Biochemist: This site on an armadillo-like helical, pumilio domain-containing protein from Helianthus annuus mixes tyrosines and aliphatic side chains with a serine and an aspartate. How does a 67-residue minibinder cover such a greasy surface while accommodating its polar groups?

The target is: MCCEFEFSLGNIKNGILLAQDAYGNYVVQYILELQIPLAVSKLTSQFKGNYVHLATQKFSSHVVEKCLAMLDAQIRSTIIRELISATQFEQLLQDPHANYVIQTALRVSKVHCFRYEFLLSNTGPYRYWYFCYRYRHQFLGFSLPVFPVPSSFL

The starting binder is: MSEELKELVEEAKEVMGEEPAQRMVIYYEFLKKEMPELADFIIKNVLKKAIKEEKEKRKRRRGGKRR

Here is the predicted structure of the unmutated complex.
């Protein structure tokens, strides 16, 4: 078993700073690809609560996409929940980096996982409606309503 | 440091510049302290990917008006 490590550069022991680095992000992504359990756990514990920030940055957005693609459903749900609960949610959908993170989340997750997270977030019916409209062409195997009226508005 | 990693570092200098290549060497040294059996393997594969992506990025920039 490989020992867990804490990688130092600039802000020593900080996976968030490494993920945002032009070259350190490749190291983080490769560690995630190797799925070394303790290293993944250490990195994701640091990322929790920071996924919106990471998703909006040029280099760390790729790290978030790697998490979505390679890690388990619990981590994916955490990322999705943070993104849909963000105050600036609508801006994230148009952000030059975060929009691709959201598209990756849609590709690797089922639509009902997003619906469930929107329900739990209690962010209001308009946010869910706007999300469904914005990604209406990416809901494979699921028909969007003619008028986007989610069944559990309010 | 293996012969393959040394060659990749030199290629990284040419493709990405001196500073990024030096940064990868620094990452290697830190990883070697924590994961001595894997440090060479990890950094070699990171460099291969970074070099490939930098070359593809330059081709895309020249081939299109982007972004």
């Amino acid at each position: 078993m490989c020992c867990e490590f804490e990688f130092s550069l600039g802000n020593i022991k900080n996976g968030i700073l490494l993920a945002q680095d032009a070259y350190g992000n490749y190291v983080v992504q490769y560690i995630l690809e190797l799925q070394i359990p303790l290293a993944v756990s250490k990195l994701t514990s640091q990322f929790k609560g920071n996924y919106v920030h990471l998703a909006t940055q040029k280099f760390s957005s790729h790290v978030v996409e790697k998490c979505l693609a390679m890690l388990d459903a619990q981590i994916r749900s955490t990322i999705i929940r943070e993104l849909i609960s963000a105050t600036q949610f609508e801006q994230l959908l148009q952000d030059p980096h975060a929009n691709y993170v959201i598209q990756t989340a849609l590709r690797v997750s089922k639509v009902h996982c997003f619906r469930y997270e929107f329900l739990l977030s209690n962010t209001g019916p308009y946010r869910y409606w706007y999300f469904c409209y914005r990604y209406r062409h990416q809901f494979l195997g699921f028909s969007l309503p003619v008028f986007p009226v989610p069944s559990s508005f309010l | 440091m293996s012969e393959e990693l040394k060659e990749l570092v030199e290629e990284a200098k040419e493709v990405m510049g001196e500073e990024p290549a030096q940064r990868m060497v620094i990452y290697y040294e830190f990883l070697k302290k924590e994961m001595p059996e894997l440090a060479d393997f990890i950094i070699k594969n990171v460099l291969k990917k970074a070099i490939k992506e930098e070359k593809e990025k330059r081709k895309r920039r020249r081939g299109g008006k982007r972004r």

Structural biologist: We can ask that of each change to the binder. None of these binders has been made or assayed, so structures and outcomes alike are predictions.

Biochemist: Should Y27F/F41L/E53D go into affinity maturation?

Structural biologist: Yes, it is predicted to boost binding greatly, and it becomes the working design. The starting binder has no reliable placement on the target. Now F27, in binder helix 2, lies against target L18, Y23 and G24. In helix 3, D53 hydrogen-bonds to target Y26, while L41 grazes target Y30 and L34. The changes come together, so none can take the credit alone.

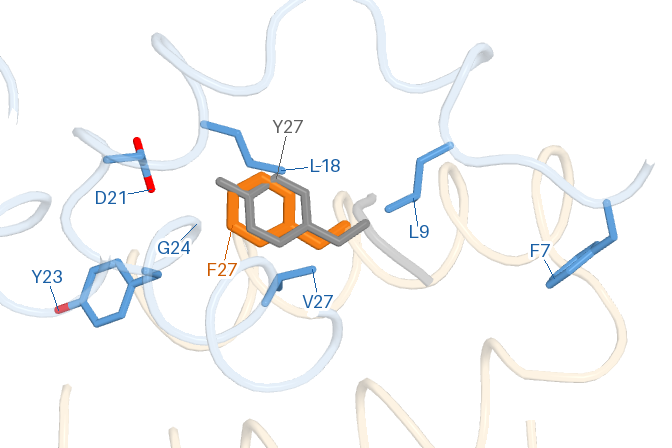
Y27F near target L18, Y23 and G24, with the old side chain gray, the new one orange and target residues blue. These views use one predicted model apiece and draw its polar contacts as dashes; the text goes by what most predictions agree on, which may be fewer bonds.

Biochemist: Is the L41N variant a stronger binder than the working design?

Structural biologist: No, it is predicted to be equivalent, so L41 stays. Leucine only brushes target Y30 and L34, and asparagine brushes Y30, which suggests a peripheral position. New contacts from R66 in the binder's tail bring no evident benefit.

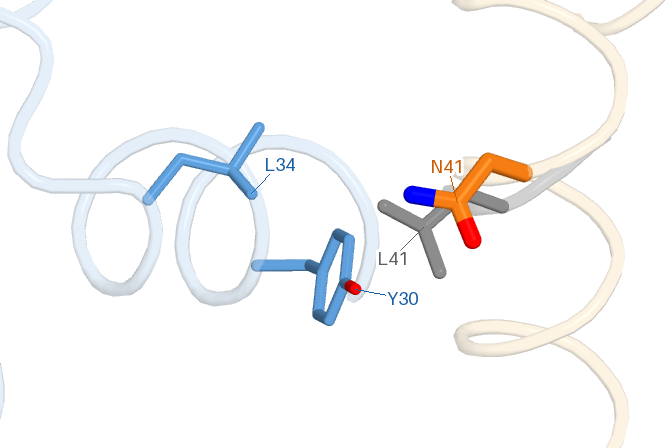
L41N beside target Y30 and L34.

Biochemist: What's the likely effect of M24F?

Structural biologist: A predicted gain in binding, and it is carried forward. Both side chains reach from helix 2 to target Y23, but a rigid aromatic ring may fit that tyrosine better. The binder also shifts, bringing its F27 onto target V27 and its V46 onto target Y30, while its R23 leaves target Y23.

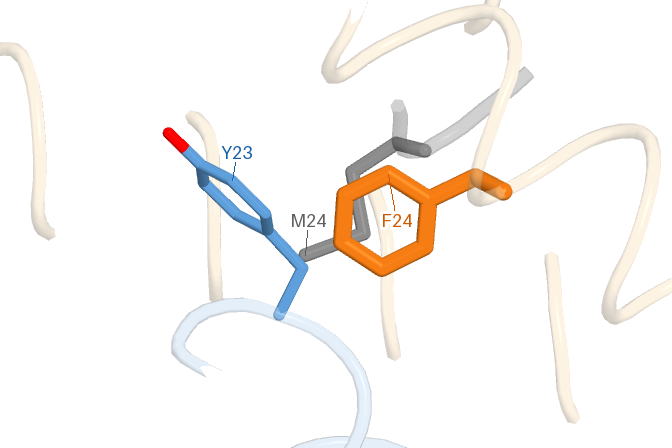
M24F beside target Y23.

Biochemist: Does K49N belong in the maturation round?

Structural biologist: No, it seems to undermine modelled binding, so K49 stays. Either side chain rests against target Y26 from helix 3, and binder R23 regains target Y23. These contacts don't explain the loss.

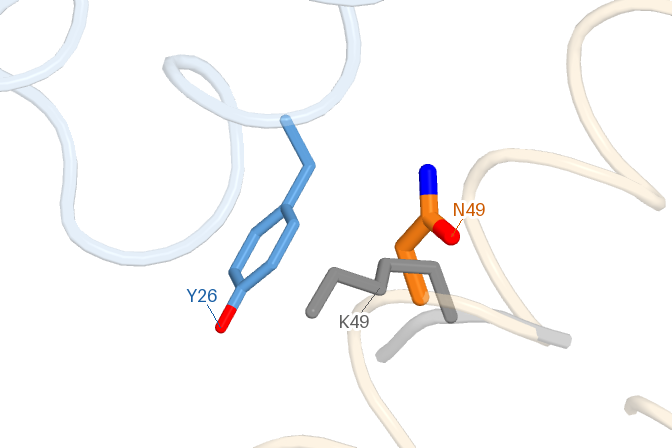
K49N beside target Y26.

Biochemist: Does V46A bind more strongly than the working design?

Structural biologist: Yes, it is predicted to be stronger, and we keep it. Valine in helix 3 touches target Y26, V27 and Y30, whereas alanine touches only Y26 and V27. The binder resettles, with its I42 reaching target I31 and its I43 reaching target V27, although its N45 loses a hydrogen bond to target Y30. The smaller side chain probably lets the helix seat better.

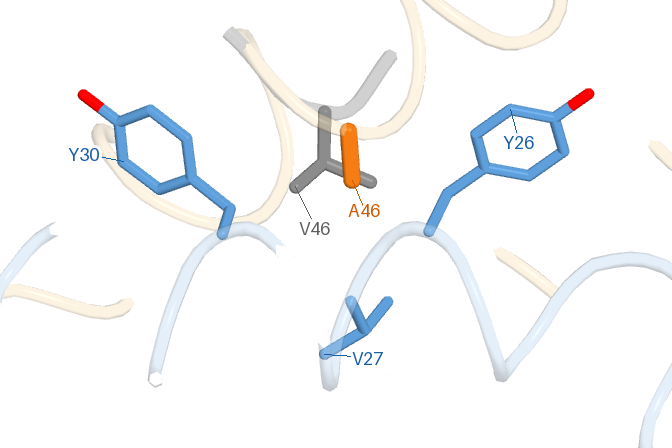
V46A with target Y26, V27 and Y30.

Biochemist: What should we expect from F27Y/F30M/E34Q?

Structural biologist: Likely no real change in computed binding, so none is adopted. All lie in helix 2. Y27 keeps the phenylalanine's contacts and adds a hydrogen bond to target D21. M30 gives up the contact with target S8, while the previously unengaged position 34 now hydrogen-bonds to the S8 backbone. The new bonds may merely repay the cost of taking polar groups out of water.

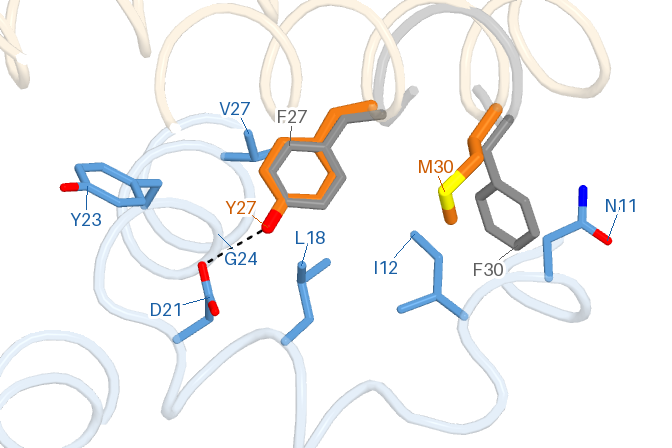
F27Y and F30M with target L18, D21, Y23 and V27.

Biochemist: Should K49N go into maturation now that the binder has A46?

Structural biologist: It's optional, since predicted binding seems unaffected, and the working design keeps K49. The pose moves, but asparagine still meets target Y26 as lysine does. The earlier penalty apparently depends on the surrounding sequence.

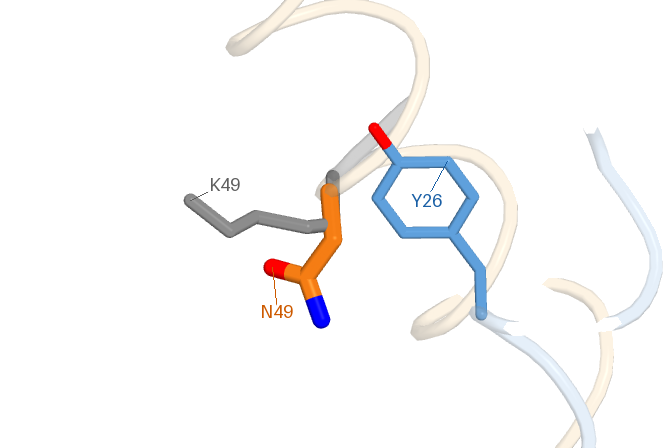
K49N next to target Y26.

Biochemist: Does F30M alone make a stronger binder?

Structural biologist: No, an equivalent one in the predictions, so F30 remains. Phenylalanine leans on target S8, while methionine just skims target F7, and binder L38 loses target I36. This loop edge seems not to demand an aromatic ring.

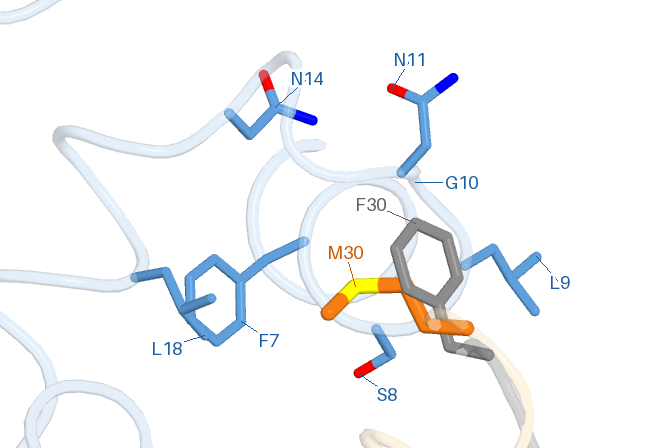
F30M near target F7, S8 and L9.

Biochemist: What is F27K likely to do?

Structural biologist: It brings a large predicted loss in binding and is dropped. Lysine retains target L18 and G24 but loses Y23 and V27 as the binder shifts. A flexible, charged chain is presumably a poor substitute for a broad ring on this largely nonpolar patch, even with target D21 nearby.

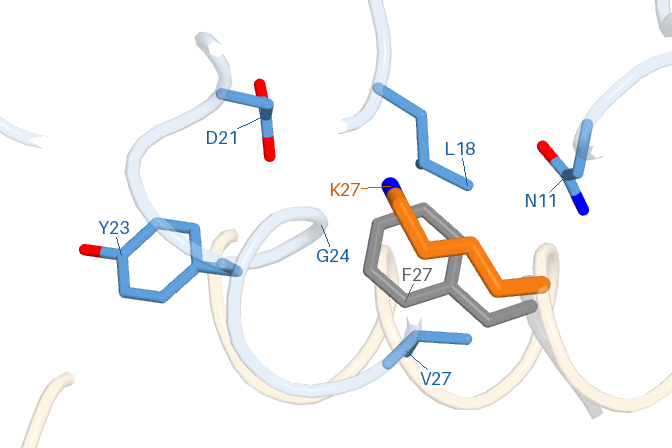
F27K among target L18, D21, Y23, G24 and V27.

Biochemist: Is E7R/F27Y/F30M worth taking into maturation?

Structural biologist: It's optional. Modelled binding seems unaffected, and the working design stands. Position 7, in binder helix 1, has no lasting target contact with either charge. Y27 again keeps the ring's packing and bonds to target D21, while M30 trades target S8 for a glancing touch on L9. In these combinations, the hydroxyl appears tolerated.

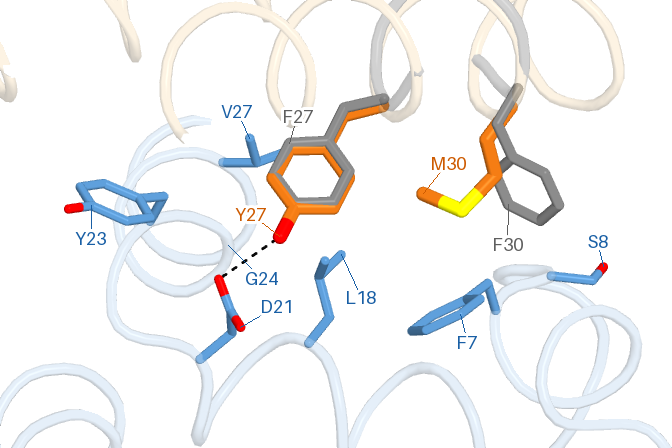
F27Y and F30M with target F7, S8, D21 and Y23.

Biochemist: Is the F24H variant stronger than the working design?

Structural biologist: No, it is predicted to be weaker, so F24 stays. Histidine still meets target Y23, while binder L41 gains target Y30 and binder L38 loses target I36. A smaller, more polar ring probably offers the tyrosine less hydrophobic surface.

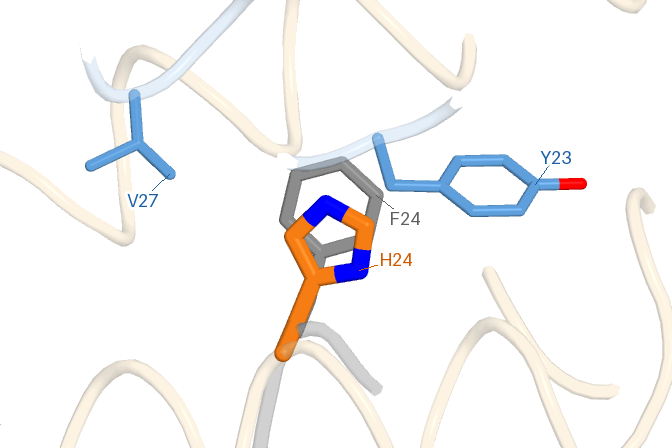
F24H near target Y23 and V27.

Biochemist: What's the likely effect of A46I?

Structural biologist: A large loss in expected binding, so A46 is retained. Alanine nestles against target Y26 and V27, but with isoleucine the binder can't be placed reliably. That leaves no contacts to inspect, though crowding would fit the order: alanine, then valine, then isoleucine.

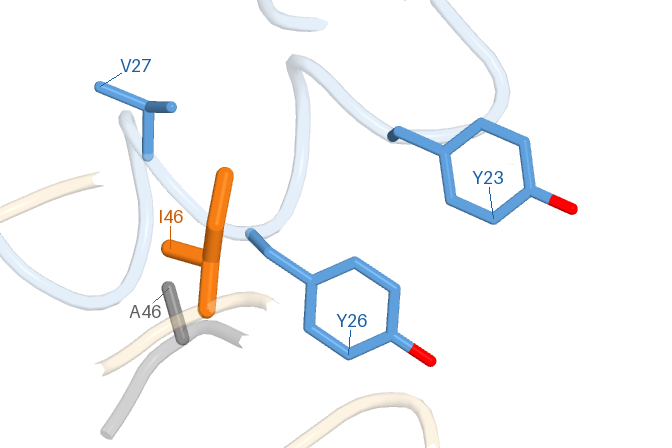
A46I with target Y23, Y26 and V27.

Biochemist: Should P20Y go into the maturation round?

Structural biologist: No, it is predicted to undermine binding severely. Both proline and tyrosine touch target Y23 from helix 2, so the contacts offer no explanation. Proline's compact shape or its restraint on the backbone could matter, but that is conjecture.

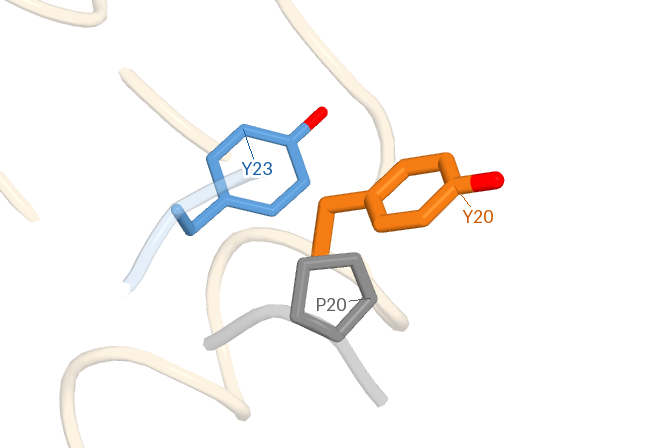
P20Y beside target Y23.

Biochemist: Does I42L give a stronger binder?

Structural biologist: No, a far weaker one by prediction, so I42 stays. Isoleucine in helix 3 spans target Y30, I31 and L34. Leucine loses L34, the pose moves, and binder F27 comes off target V27. The two side chains are isomers, so the branch position probably matters to the fit.

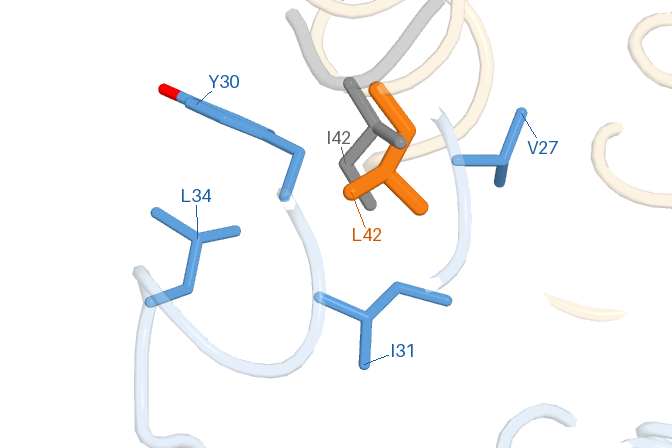
I42L among target V27, Y30, I31 and L34.

Biochemist: What would F24W/I42V/A46V likely do?

Structural biologist: It sharply lowers computed binding and is set aside. W24 adds target Y26 to Y23, and V46 regains target Y30, but V42 keeps only Y30, losing target I31 and L34. Binder L38 and I43 also lose their contacts as the pose shifts. The earlier comparison makes valine at 46 a suspect, but this variant can't apportion the blame.

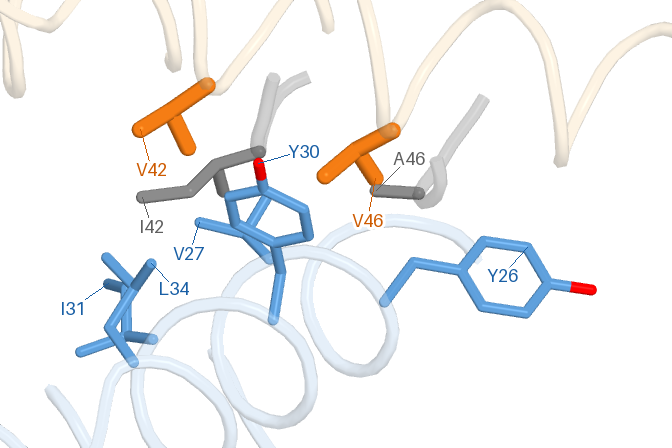
I42V and A46V with target Y26, V27, Y30, I31 and L34.

Biochemist: Should K49E go into maturation?

Structural biologist: It's optional, as predicted binding seems unaffected, and K49 stays. Glutamate lies against target Y26 just as lysine does, and binder R67 picks up target H62. The sign of the charge at 49 appears to matter little.

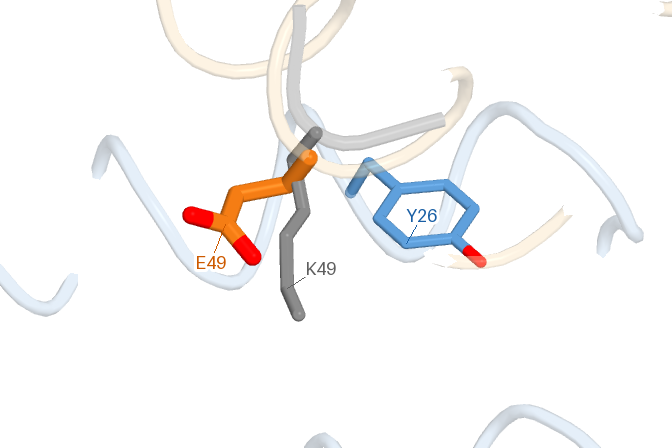
K49E beside target Y26.

Biochemist: Which design comes out best overall?

Structural biologist: The one carrying M24F/Y27F/F41L/V46A/E53D. It has a confidently modelled interface and is predicted to bind far better than the start.

Its sequence is: MSEELKELVEEAKEVMGEEPAQRFVIFYEFLKKEMPELADLIIKNALKKAIKDEKEKRKRRRGGKRR

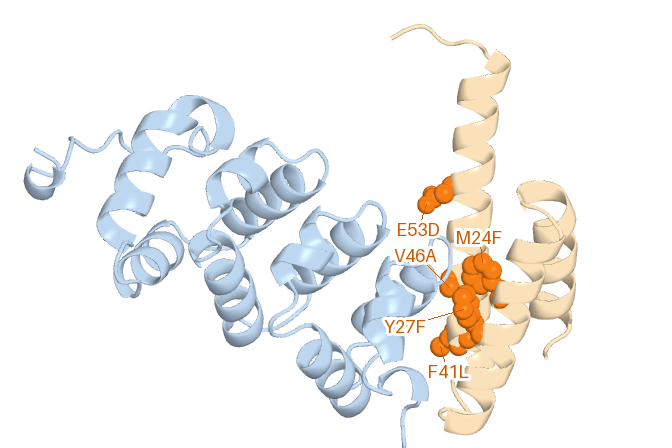
The final complex, with the target pale blue, the binder pale orange and side chains that differ from the start as orange spheres.

Biochemist: So what does this target want from a binder?

Structural biologist: The predictions favor a closely fitted hydrophobic face built from two helices. On binder helix 2, that means P20 and F24 against target Y23, and an aromatic ring at 27 over target L18, Y23, G24 and V27. On helix 3, it means isoleucine at 42 across target Y30, I31 and L34, and a small alanine at 46 against target Y26 and V27.

Polar contacts flank this face, with binder R23 forming a salt bridge to target D21 and binder D53 hydrogen-bonding to target Y26, though no variant isolates either. Binder positions 30, 41 and 49 look more forgiving, with the caveat that asparagine at 49 hurts in one background. The predictions argue against tyrosine at 20, histidine at 24, lysine at 27, leucine at 42 and extra bulk at 46.